The target is a Kazal-like domain from a salmonid fish (Salmoninae), a member of a family of small, disulfide-rich folds best known as protease inhibitors. The sequence may be only one domain of a longer protein. The binder is a nanobody, a single antibody domain that reaches its target mainly through three loops, CDR1, CDR2 and CDR3. Numbering simply counts along each chain as shown, not by an antibody scheme.

Target sequence: LYGVIPVHYTTTLFSSYGVIPADCSQYNMPMCPRNFEPVCGSDGTSYSNECMLCFQNMEQKSNIHIRSKGEC

Starting nanobody: EVQLVESGGGLVQPGGSLRLSCAASGRISSIYAMGWYRQAPGKGRELVAGISSRTSITGYADSVKGRFTISRDNAKNTLYLQMNSLRPEDTAVYYCAFQDIIPRRGIIDSDEYWGQGTLVTVSS

Modelled complex:
């Protein structure tokens, strides 16, 4: 997007690879609803809903984000 | 093929305590989350407390934080809910529920198993 830039250059990633932030803060208990609104995780796995992806992050201490809505 | 049996409900005075138990049998090795729900008359079923299987992360509804404690005994395959400082609004049928991870055609999904419930009545 631009040339080589100094050490405190941390902004302007608008045009980077599309990432849909998961809002895991809304899931405050380890039980997930069973709605089917699938998401494709950055790990290449399809999850039945956002809660299931968030739970995987919690259990495995991973940083899976939503690559896209729907199945992979 | 998970069977859940709740026990420990009863009549208790306000300010009292009860401990609910949920004995689990069957194929429980794939269970990833366990919880207690309650349903008061004329109301919907609400999640009260949950605990994750692998890391024992717990969560509580705001209405019970500081008063209820979820725990489990893996050797006995039993889930517990310790309920202290009980109030009349805690009156409900309490259900335990277990959630299983079930891959379905490459999708990480879940199933749920429920007990039949145990009645808790908090009244003078």
């Amino acid at each position: 997007l631009y040339g080589v830039i100094p050490v405190h250059y941390t902004t302007t990633l608008f045009s980077s690879y599309g990432v849909i932030p998961a809002d895991c803060s809304q899931y405050n208990m380890p039980m997930c609803p069973r709605n089917f609104e699938p998401v494709c995780g950055s790990d290449g796995t399809s999850y039945s809903n956002e809660c299931m992806l968030c739970f995987q992050n919690m259990e495995q201490k991973s940083n899976i984000h939503i690559r896209s809505k729907g199945e992979c | 093929e998970v069977q859940l049996v709740e026990s420990g409900g009863g009549l208790v005075q306000p300010g009292g305590s009860l401990r609910l138990s949920c004995a689990a049998s069957g194929r429980i090795s794939s269970i990833y989350a366990m919880g207690w729900y309650r349903q008061a008359p004329g109301k919907g079923r609400e999640l009260v407390a949950g605990i994750s299987s692998r890391t024992s992360i717990t969560g509580y509804a705001d209405s019970v934080k500081g008063r209820f404690t979820i725990s489990r005994d893996n050797a006995k395959n039993t889930l517990y809910l310790q309920m202290n400082s009980l109030r009349p609004e805690d009156t409900a049928v309490y259900y335990c529920a277990f959630q299983d991870i079930i891959p379905r055609r490459g999708i990480i999904d879940s199933d749920e198993y429920w007990g039949q419930g145990t009645l808790v009545t908090v009244s003078s």

The site on the target has three parts. One is a loop from N28 to R34, with P30 and M31 as greasy surface and R34 as a positive charge. The second is a helical stretch where M52, F55 and M58 offer hydrophobic surface and E59 a negative charge, with K61 just beyond. The third is a strand edge, T45 to Y47, continuing into S48, with F36 and E71 nearby.

In the starting model, the binder's CDR1 residue Y32 rests against target M52 and F55, while CDR2 residues S52, R54 and T55 hydrogen-bond to E59. In CDR3, I107 and I108 cover the strand edge, I108 also pairing with it backbone to backbone, and D111 forms a salt bridge with R34. Everything here is modelled: the structures are computed, and each outcome is a predicted change in binding, not a measured one. Each round makes one or more swaps in the working design, which changes only when a new version is predicted to be better.

The opening round makes one swap in CDR2, G59A. The binder's G59 lies beside target N28, M29 and P30 with only slight contact. The model sees no real difference, so the working design keeps G59. A59 still has only light contact with M29 and P30. An added methyl group is a small change, which probably explains the small effect.

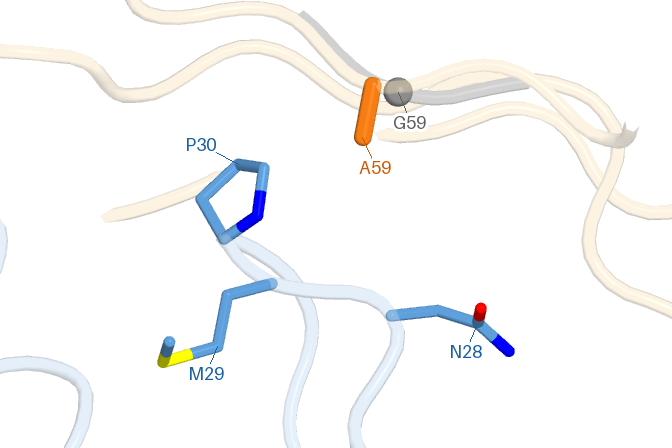
In this close-up of G59A, the old side chain is gray, the new one orange, and target residues N28, M29 and P30 are blue. Here and below, any dashes link polar atoms that lie close in one sampled model; only those that persist from model to model count as bonds in the text.

The next round trims two isoleucines together, I57V in CDR2 and I108V in CDR3. I57 sits against target M58; I108 lies on T45 and Y47 and hydrogen-bonds through its backbone to S46 and S48. The pair is predicted to be tolerated, scoring level with the working design, which stays unchanged. V57 still meets M58, and V108 keeps its backbone bonds and Y47 but loses T45. Valine is slightly smaller yet just as greasy, so the surface likely stays well enough covered.

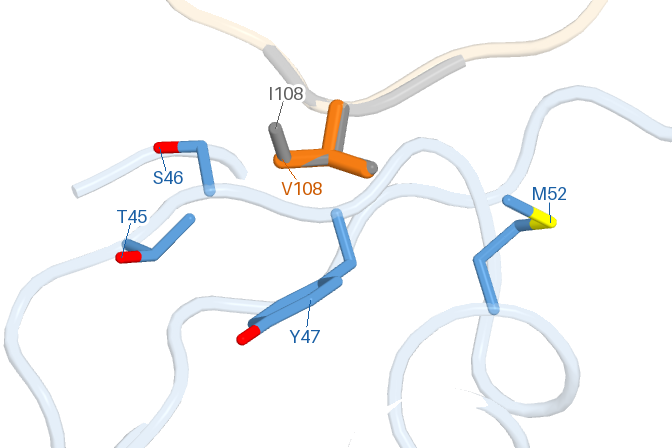
Close-up of I108V beside target residues T45, S46, Y47 and M52.

Position 108 is tried again, this time alone, with I108L. The old isoleucine has the same contacts with T45, Y47, S46 and S48. Again the prediction barely moves, and I108 stays. L108 still covers T45 and Y47 and pairs with S46 and S48, though one of the backbone bonds to S48 is gone. Leucine matches isoleucine in size and greasiness, a plausible reason for the even result.

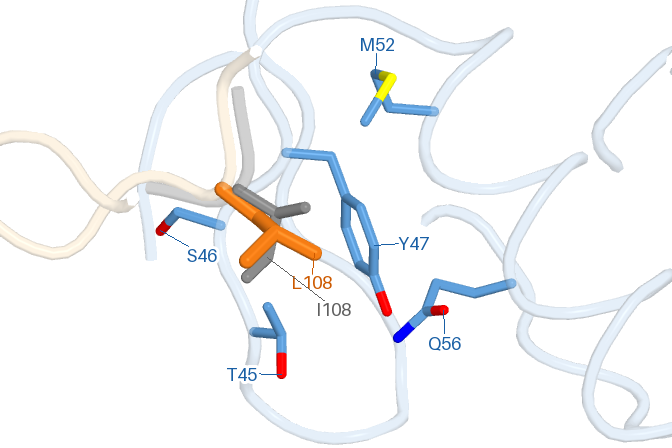
Close-up of I108L, with target residues T45, S46, Y47, M52 and Q56.

Now two swaps come together: Y32I in CDR1 and E112I in CDR3. Y32 leans on target M52 and F55, and E112 lies against R34. This version is more likely to bind, by the model, and becomes the working design. I32 keeps both M52 and F55, while I112 keeps R34 and adds M31. Extra greasy surface near M31 may help, but the two swaps are not separated, so neither can claim the gain.

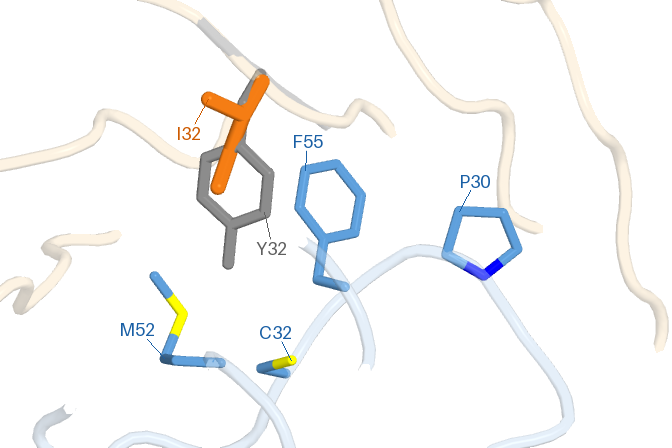
Close-up of Y32I near target residues P30, C32, M52 and F55.

The following round is S110A, in CDR3. S110 hydrogen-bonds through its backbone to target R34 and touches M52. The swap comes out behind in the prediction, and S110 is kept. A110 still touches M52, but the backbone bond to R34 is missing from the model, as are some neighboring contacts with M31, C32 and F55. Losing these contacts may account for the drop, although alanine's own backbone could still form such a bond.

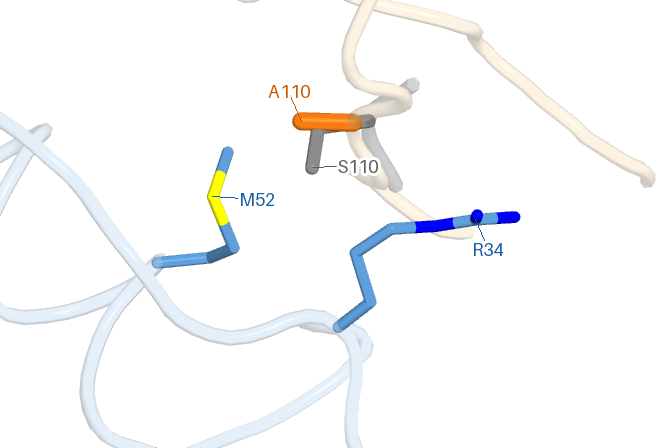
Close-up of S110A, with target residues R34 and M52.

Next is I107K, also in CDR3. I107 nestles among target F36, S46, Y47, S48 and E71. The lysine version is expected to be a weaker binder, so I107 remains. K107 gains a salt bridge with E71 but gives up the rest of that contact, and nearby D109 loses its hydrogen bond to S48. One new charge pair probably does not repay the lost hydrophobic cover.

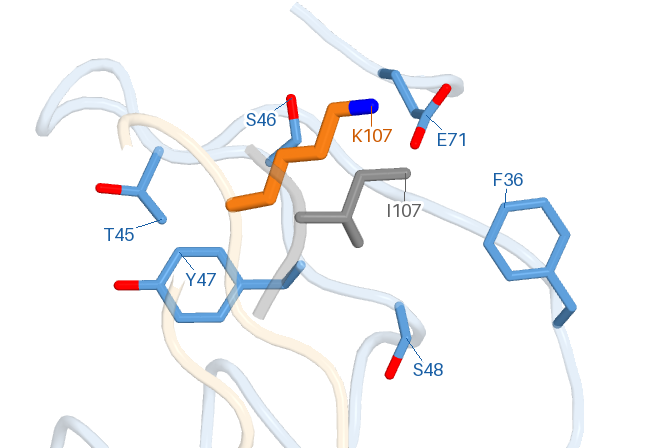
Close-up of I107K among target residues F36, T45, S46, Y47, S48 and E71.

Two distant positions change at once in the next round, S52Y in CDR2 and D109R in CDR3. S52 touches target P30 and F55 and hydrogen-bonds to E59; D109 hydrogen-bonds to S48. The pair scores below the working design, which is retained. Y52 adds M58 to its contacts but loses the bond to E59, and R109 merely rests against S48. The loss of two polar bonds is a likely cause, though the pair does not show which matters more.

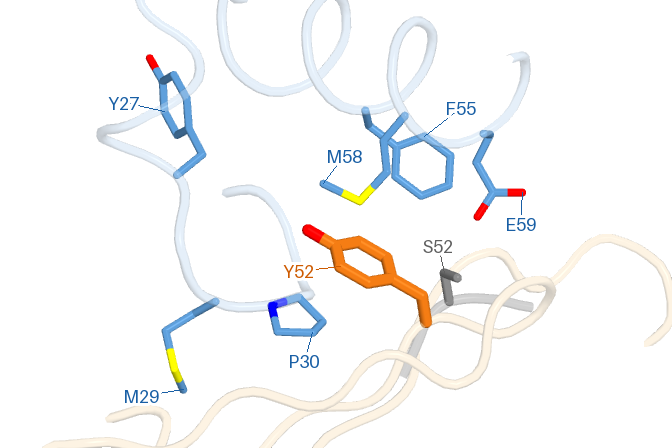
Close-up of S52Y, with target residues Y27, M29, P30, F55, M58 and E59.

T55I in CDR2 now joins S110P in CDR3. T55 hydrogen-bonds to target E59 and lies against it; S110 has its backbone bond to R34 and its contact with M52. The model judges this pair strongly damaging, and neither swap is kept. I55 has only faint contact with M58 and E59, while P110 holds on to M52 but not the bond to R34. Isoleucine's side chain cannot hydrogen-bond and proline stiffens the backbone, so both may contribute.

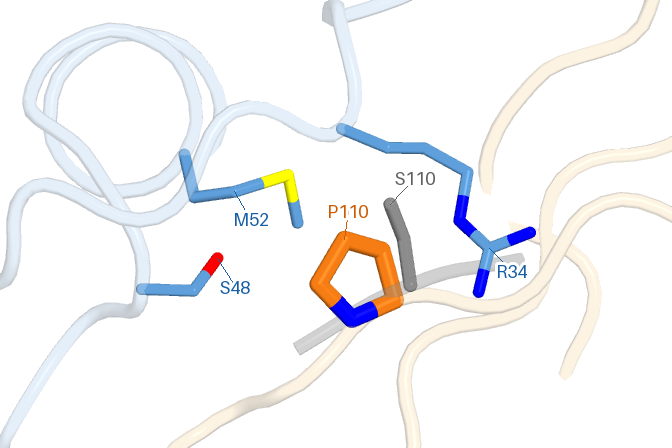
Close-up of S110P, with target residues R34, S48 and M52.

Position 110 comes up alone once more, as S110G. The serine still has its backbone bond to target R34 and its contact with M52. The glycine version is less likely to bind, by the model, and is dropped. G110 keeps the bond to R34 but no longer reaches M52. With no side chain, glycine has nothing to lay on that methionine, which fits the loss.

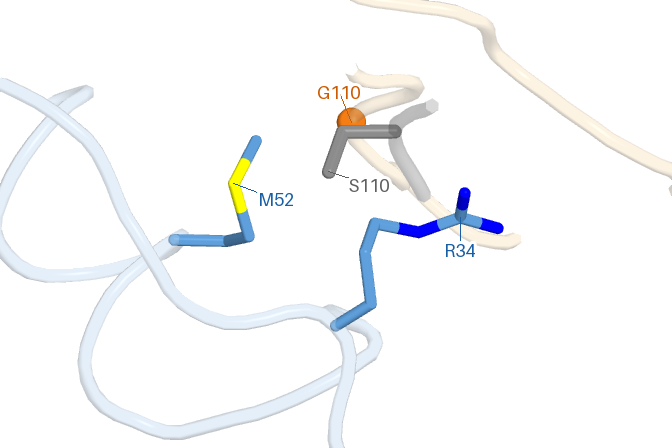
Close-up of S110G, with target residues R34 and M52.

Three swaps follow together: I32P and G35K in CDR1, and G106D in CDR3. I32 covers target M52 and F55, while G35 and G106 have only slight contact with M31 and S46. The prediction falls a long way, and the working design is unchanged. The model does not settle on a reliable placement for this binder, so there are no new contacts to read. Proline in a loop and two larger, charged residues in place of glycines could each disrupt the fit; the trio cannot say which does.

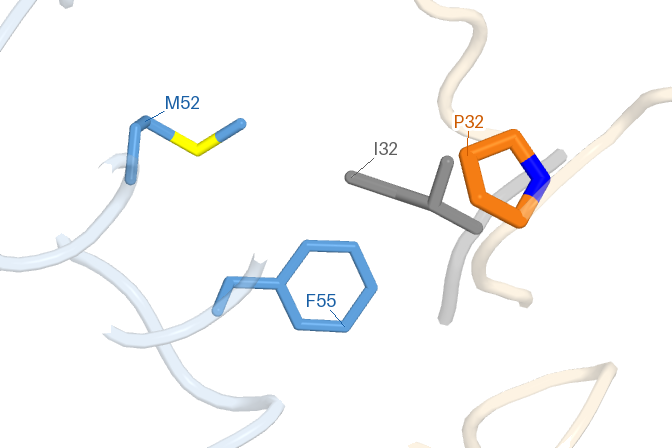
Close-up of I32P, with target residues M52 and F55.

Next comes T55R on its own, in CDR2. T55 hydrogen-bonds to target E59 and lies against it. This swap is predicted to be advantageous, and R55 enters the working design. The arginine side chain hydrogen-bonds to the backbone of M58, the residue's own backbone bonds to E59, and the contact now spreads to K61. Arginine's positive charge should suit E59, apparently enough to outweigh the like charge of K61 close by.

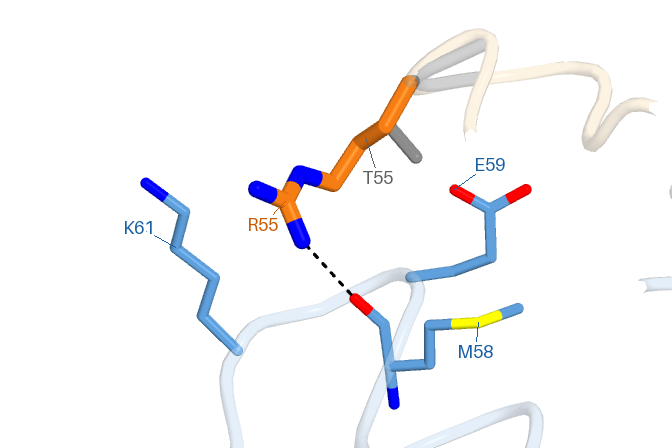
Close-up of T55R, with target residues M58, E59 and K61.

A round of three swaps, I32Y, S52T and R55T, restores two of the starting residues and alters a third. I32 now sits on target F55; S52 touches P30, F55 and E59 and hydrogen-bonds to E59; R55 has the contacts just described. The result is a near tie, and the working design stands. Y32 meets F55 and E59, T52 keeps its bond to E59, and T55 regains its own. The contacts do not explain why undoing two adopted swaps costs so little; S52T may compensate, or the earlier gains may be less firm than they looked.

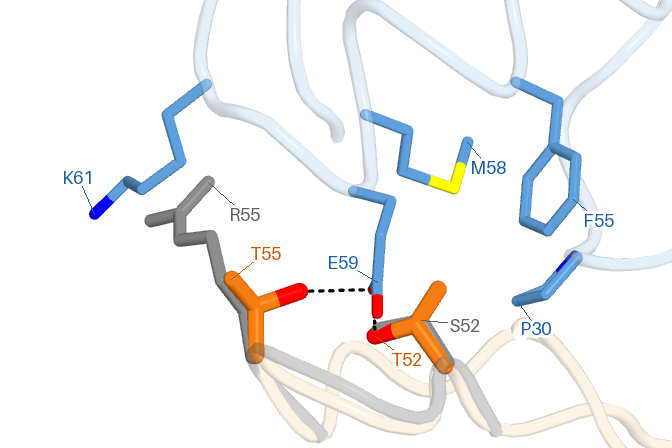
Close-up of S52T and R55T, the old binder laid onto the new pose, with target residues P30, F55, M58, E59 and K61.

M34I in CDR1 is then paired with S110D in CDR3. M34 only grazes target M31, and S110 again has R34 and M52. The pair falls far behind, so both old residues stay. I34 grazes M31 as before; D110 keeps the backbone bond to R34 but loses M52, and A33 and L47 lose contacts nearby. A charged side chain suits greasy M52 poorly, but the contacts do not fully explain so large a drop, and M34I may share the blame.

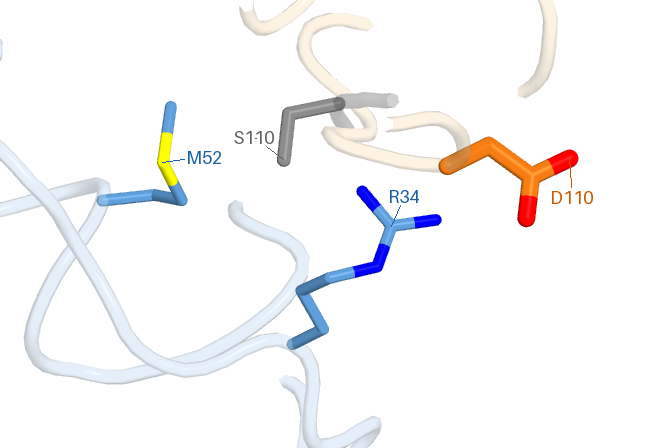
Close-up of S110D, with target residues R34 and M52.

Another trio follows: S56G in CDR2, with S110F and I112E in CDR3. S56 has no lasting contact with the target, S110 has its bond to R34 and its touch on M52, and I112 lies on M31 and R34. Together they come out ahead, and all three are carried forward. F110 spreads over C32, P33, R34 and M52, while E112 returns to R34 alone. The broad aromatic ring is the likeliest contributor, since it gains the most contact, but the trio does not prove it.

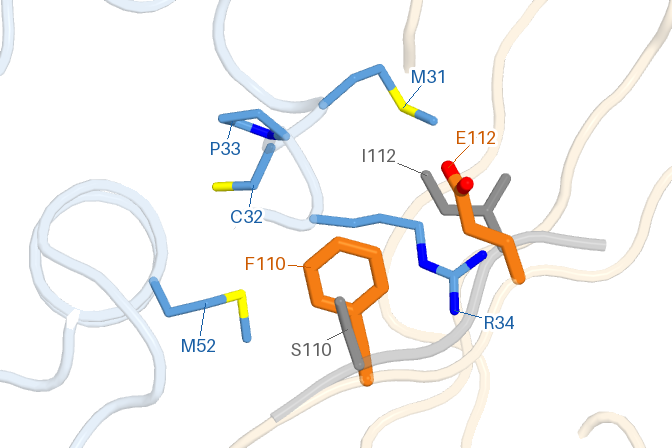
Close-up of S110F and I112E, with target residues M31, C32, P33, R34 and M52.

The next round shortens one side chain, I107V. I107 still lies among target F36, S46, Y47, S48 and E71. The change makes next to no difference in the prediction, so isoleucine stays. V107 gives up only F36, though neighboring I108 loses its contact with Y47. Valine is still hydrophobic, which probably keeps the cost low.

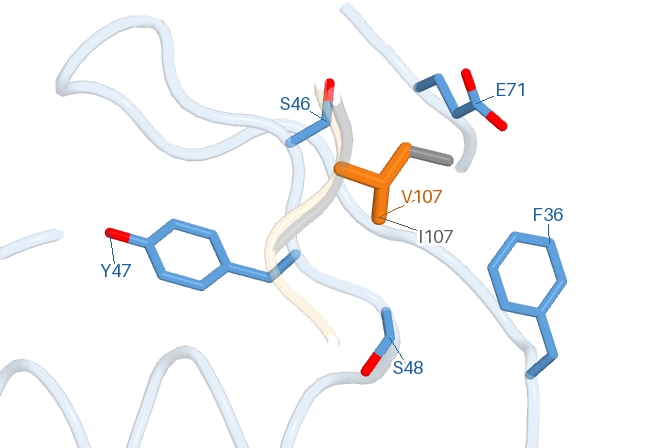
Close-up of I107V, with target residues F36, S46, Y47, S48 and E71.

Three more swaps come as a set: R55I in CDR2, with F110S and E112I in CDR3. R55 holds target M58, E59 and K61; F110 covers C32, P33, R34 and M52; E112 rests on R34. The set is expected to be a weaker binder, and the working design keeps its own residues. I55 retains only E59, S110 returns to its bond with R34 and its touch on M52, and I112 regains M31. Lost polar contact at 55 and lost aromatic surface at 110 both fit the result, but they arrive together.

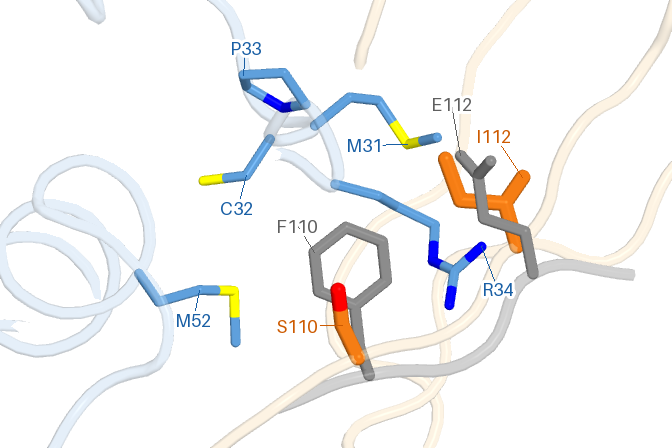
Close-up of F110S and E112I, with target residues M31, C32, P33, R34 and M52.

S53A, in CDR2, changes a residue that meets target E59 through its backbone. The model rates the two versions as equals, and S53 remains. A53 makes the same backbone bond. Since that bond does not use the side chain, removing the hydroxyl would be expected to matter little.

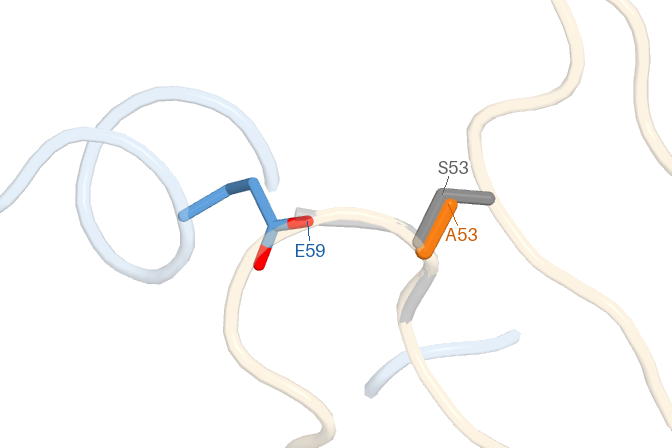
Close-up of S53A, with target residue E59.

Finally, G35P changes a CDR1 glycine that lies lightly beside target M31. The swap is predicted to be severely damaging and is not adopted. P35 has no lasting contact of its own, and the binder's Y37 and Q99 both lose M31, while L47 loses N28. Proline is rigid where glycine is flexible, so the loop may no longer settle in a shape that fits.

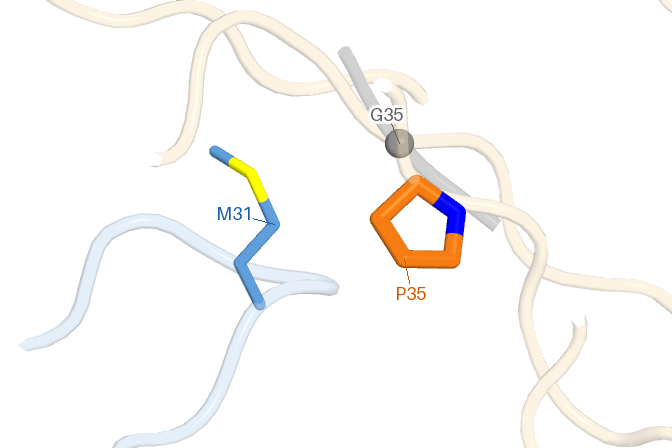
Close-up of G35P, with target residue M31.

The overall best is therefore the working design that took in S56G, S110F and I112E. Compared with the starting nanobody it carries Y32I, T55R, S56G and S110F, with E112 back to its original identity, and the model expects it to be a far stronger binder than the start.

Final nanobody: EVQLVESGGGLVQPGGSLRLSCAASGRISSIIAMGWYRQAPGKGRELVAGISSRRGITGYADSVKGRFTISRDNAKNTLYLQMNSLRPEDTAVYYCAFQDIIPRRGIIDFDEYWGQGTLVTVSS

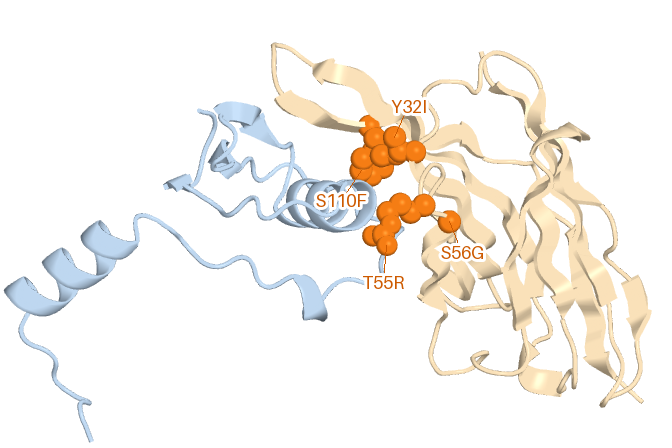
The whole final complex, target in pale blue and binder in pale orange, with the side chains that differ from the start shown as orange spheres.

What does this target want from a binder? At the strand edge, the predictions favor hydrophobic side chains at binder positions 107 and 108. Valine is tolerated at both, and leucine at 108, but lysine at 107 is costly even with a salt bridge to E71. D109, hydrogen-bonded to S48, looks worth keeping, though arginine there was tried only alongside another swap.

Around target E59, the predictions favor polar or positive groups. Arginine at 55 is the clearest gain, because it was tested alone; isoleucine there appears only in losing combinations. A small hydroxyl residue suits position 52, where serine, and threonine in company, keep the bond to E59, while tyrosine loses it in a losing pair. At 57, isoleucine or valine covers M58.

Position 110 faces both R34 and M52. Alanine and glycine each fall short of serine there, proline and aspartate belong to strongly losing pairs, and phenylalanine belongs to a winning trio, so a broad aromatic is the favored, though not isolated, choice. At 32, isoleucine sits well against F55, but tyrosine may do nearly as well. At 112, glutamate and isoleucine each appear in both a winning and a losing or level set, so the choice stays open.

Some positions matter for shape more than contact. G35 is best left as glycine, since proline there is severely damaging in the model, whereas G59 and S53 accept alanine. Overall, the predictions favor greasy cover over the strand edge and the methionines, polar or positive groups at E59, and no rigid or charged residues where the loops need to flex or bury hydrophobic surface.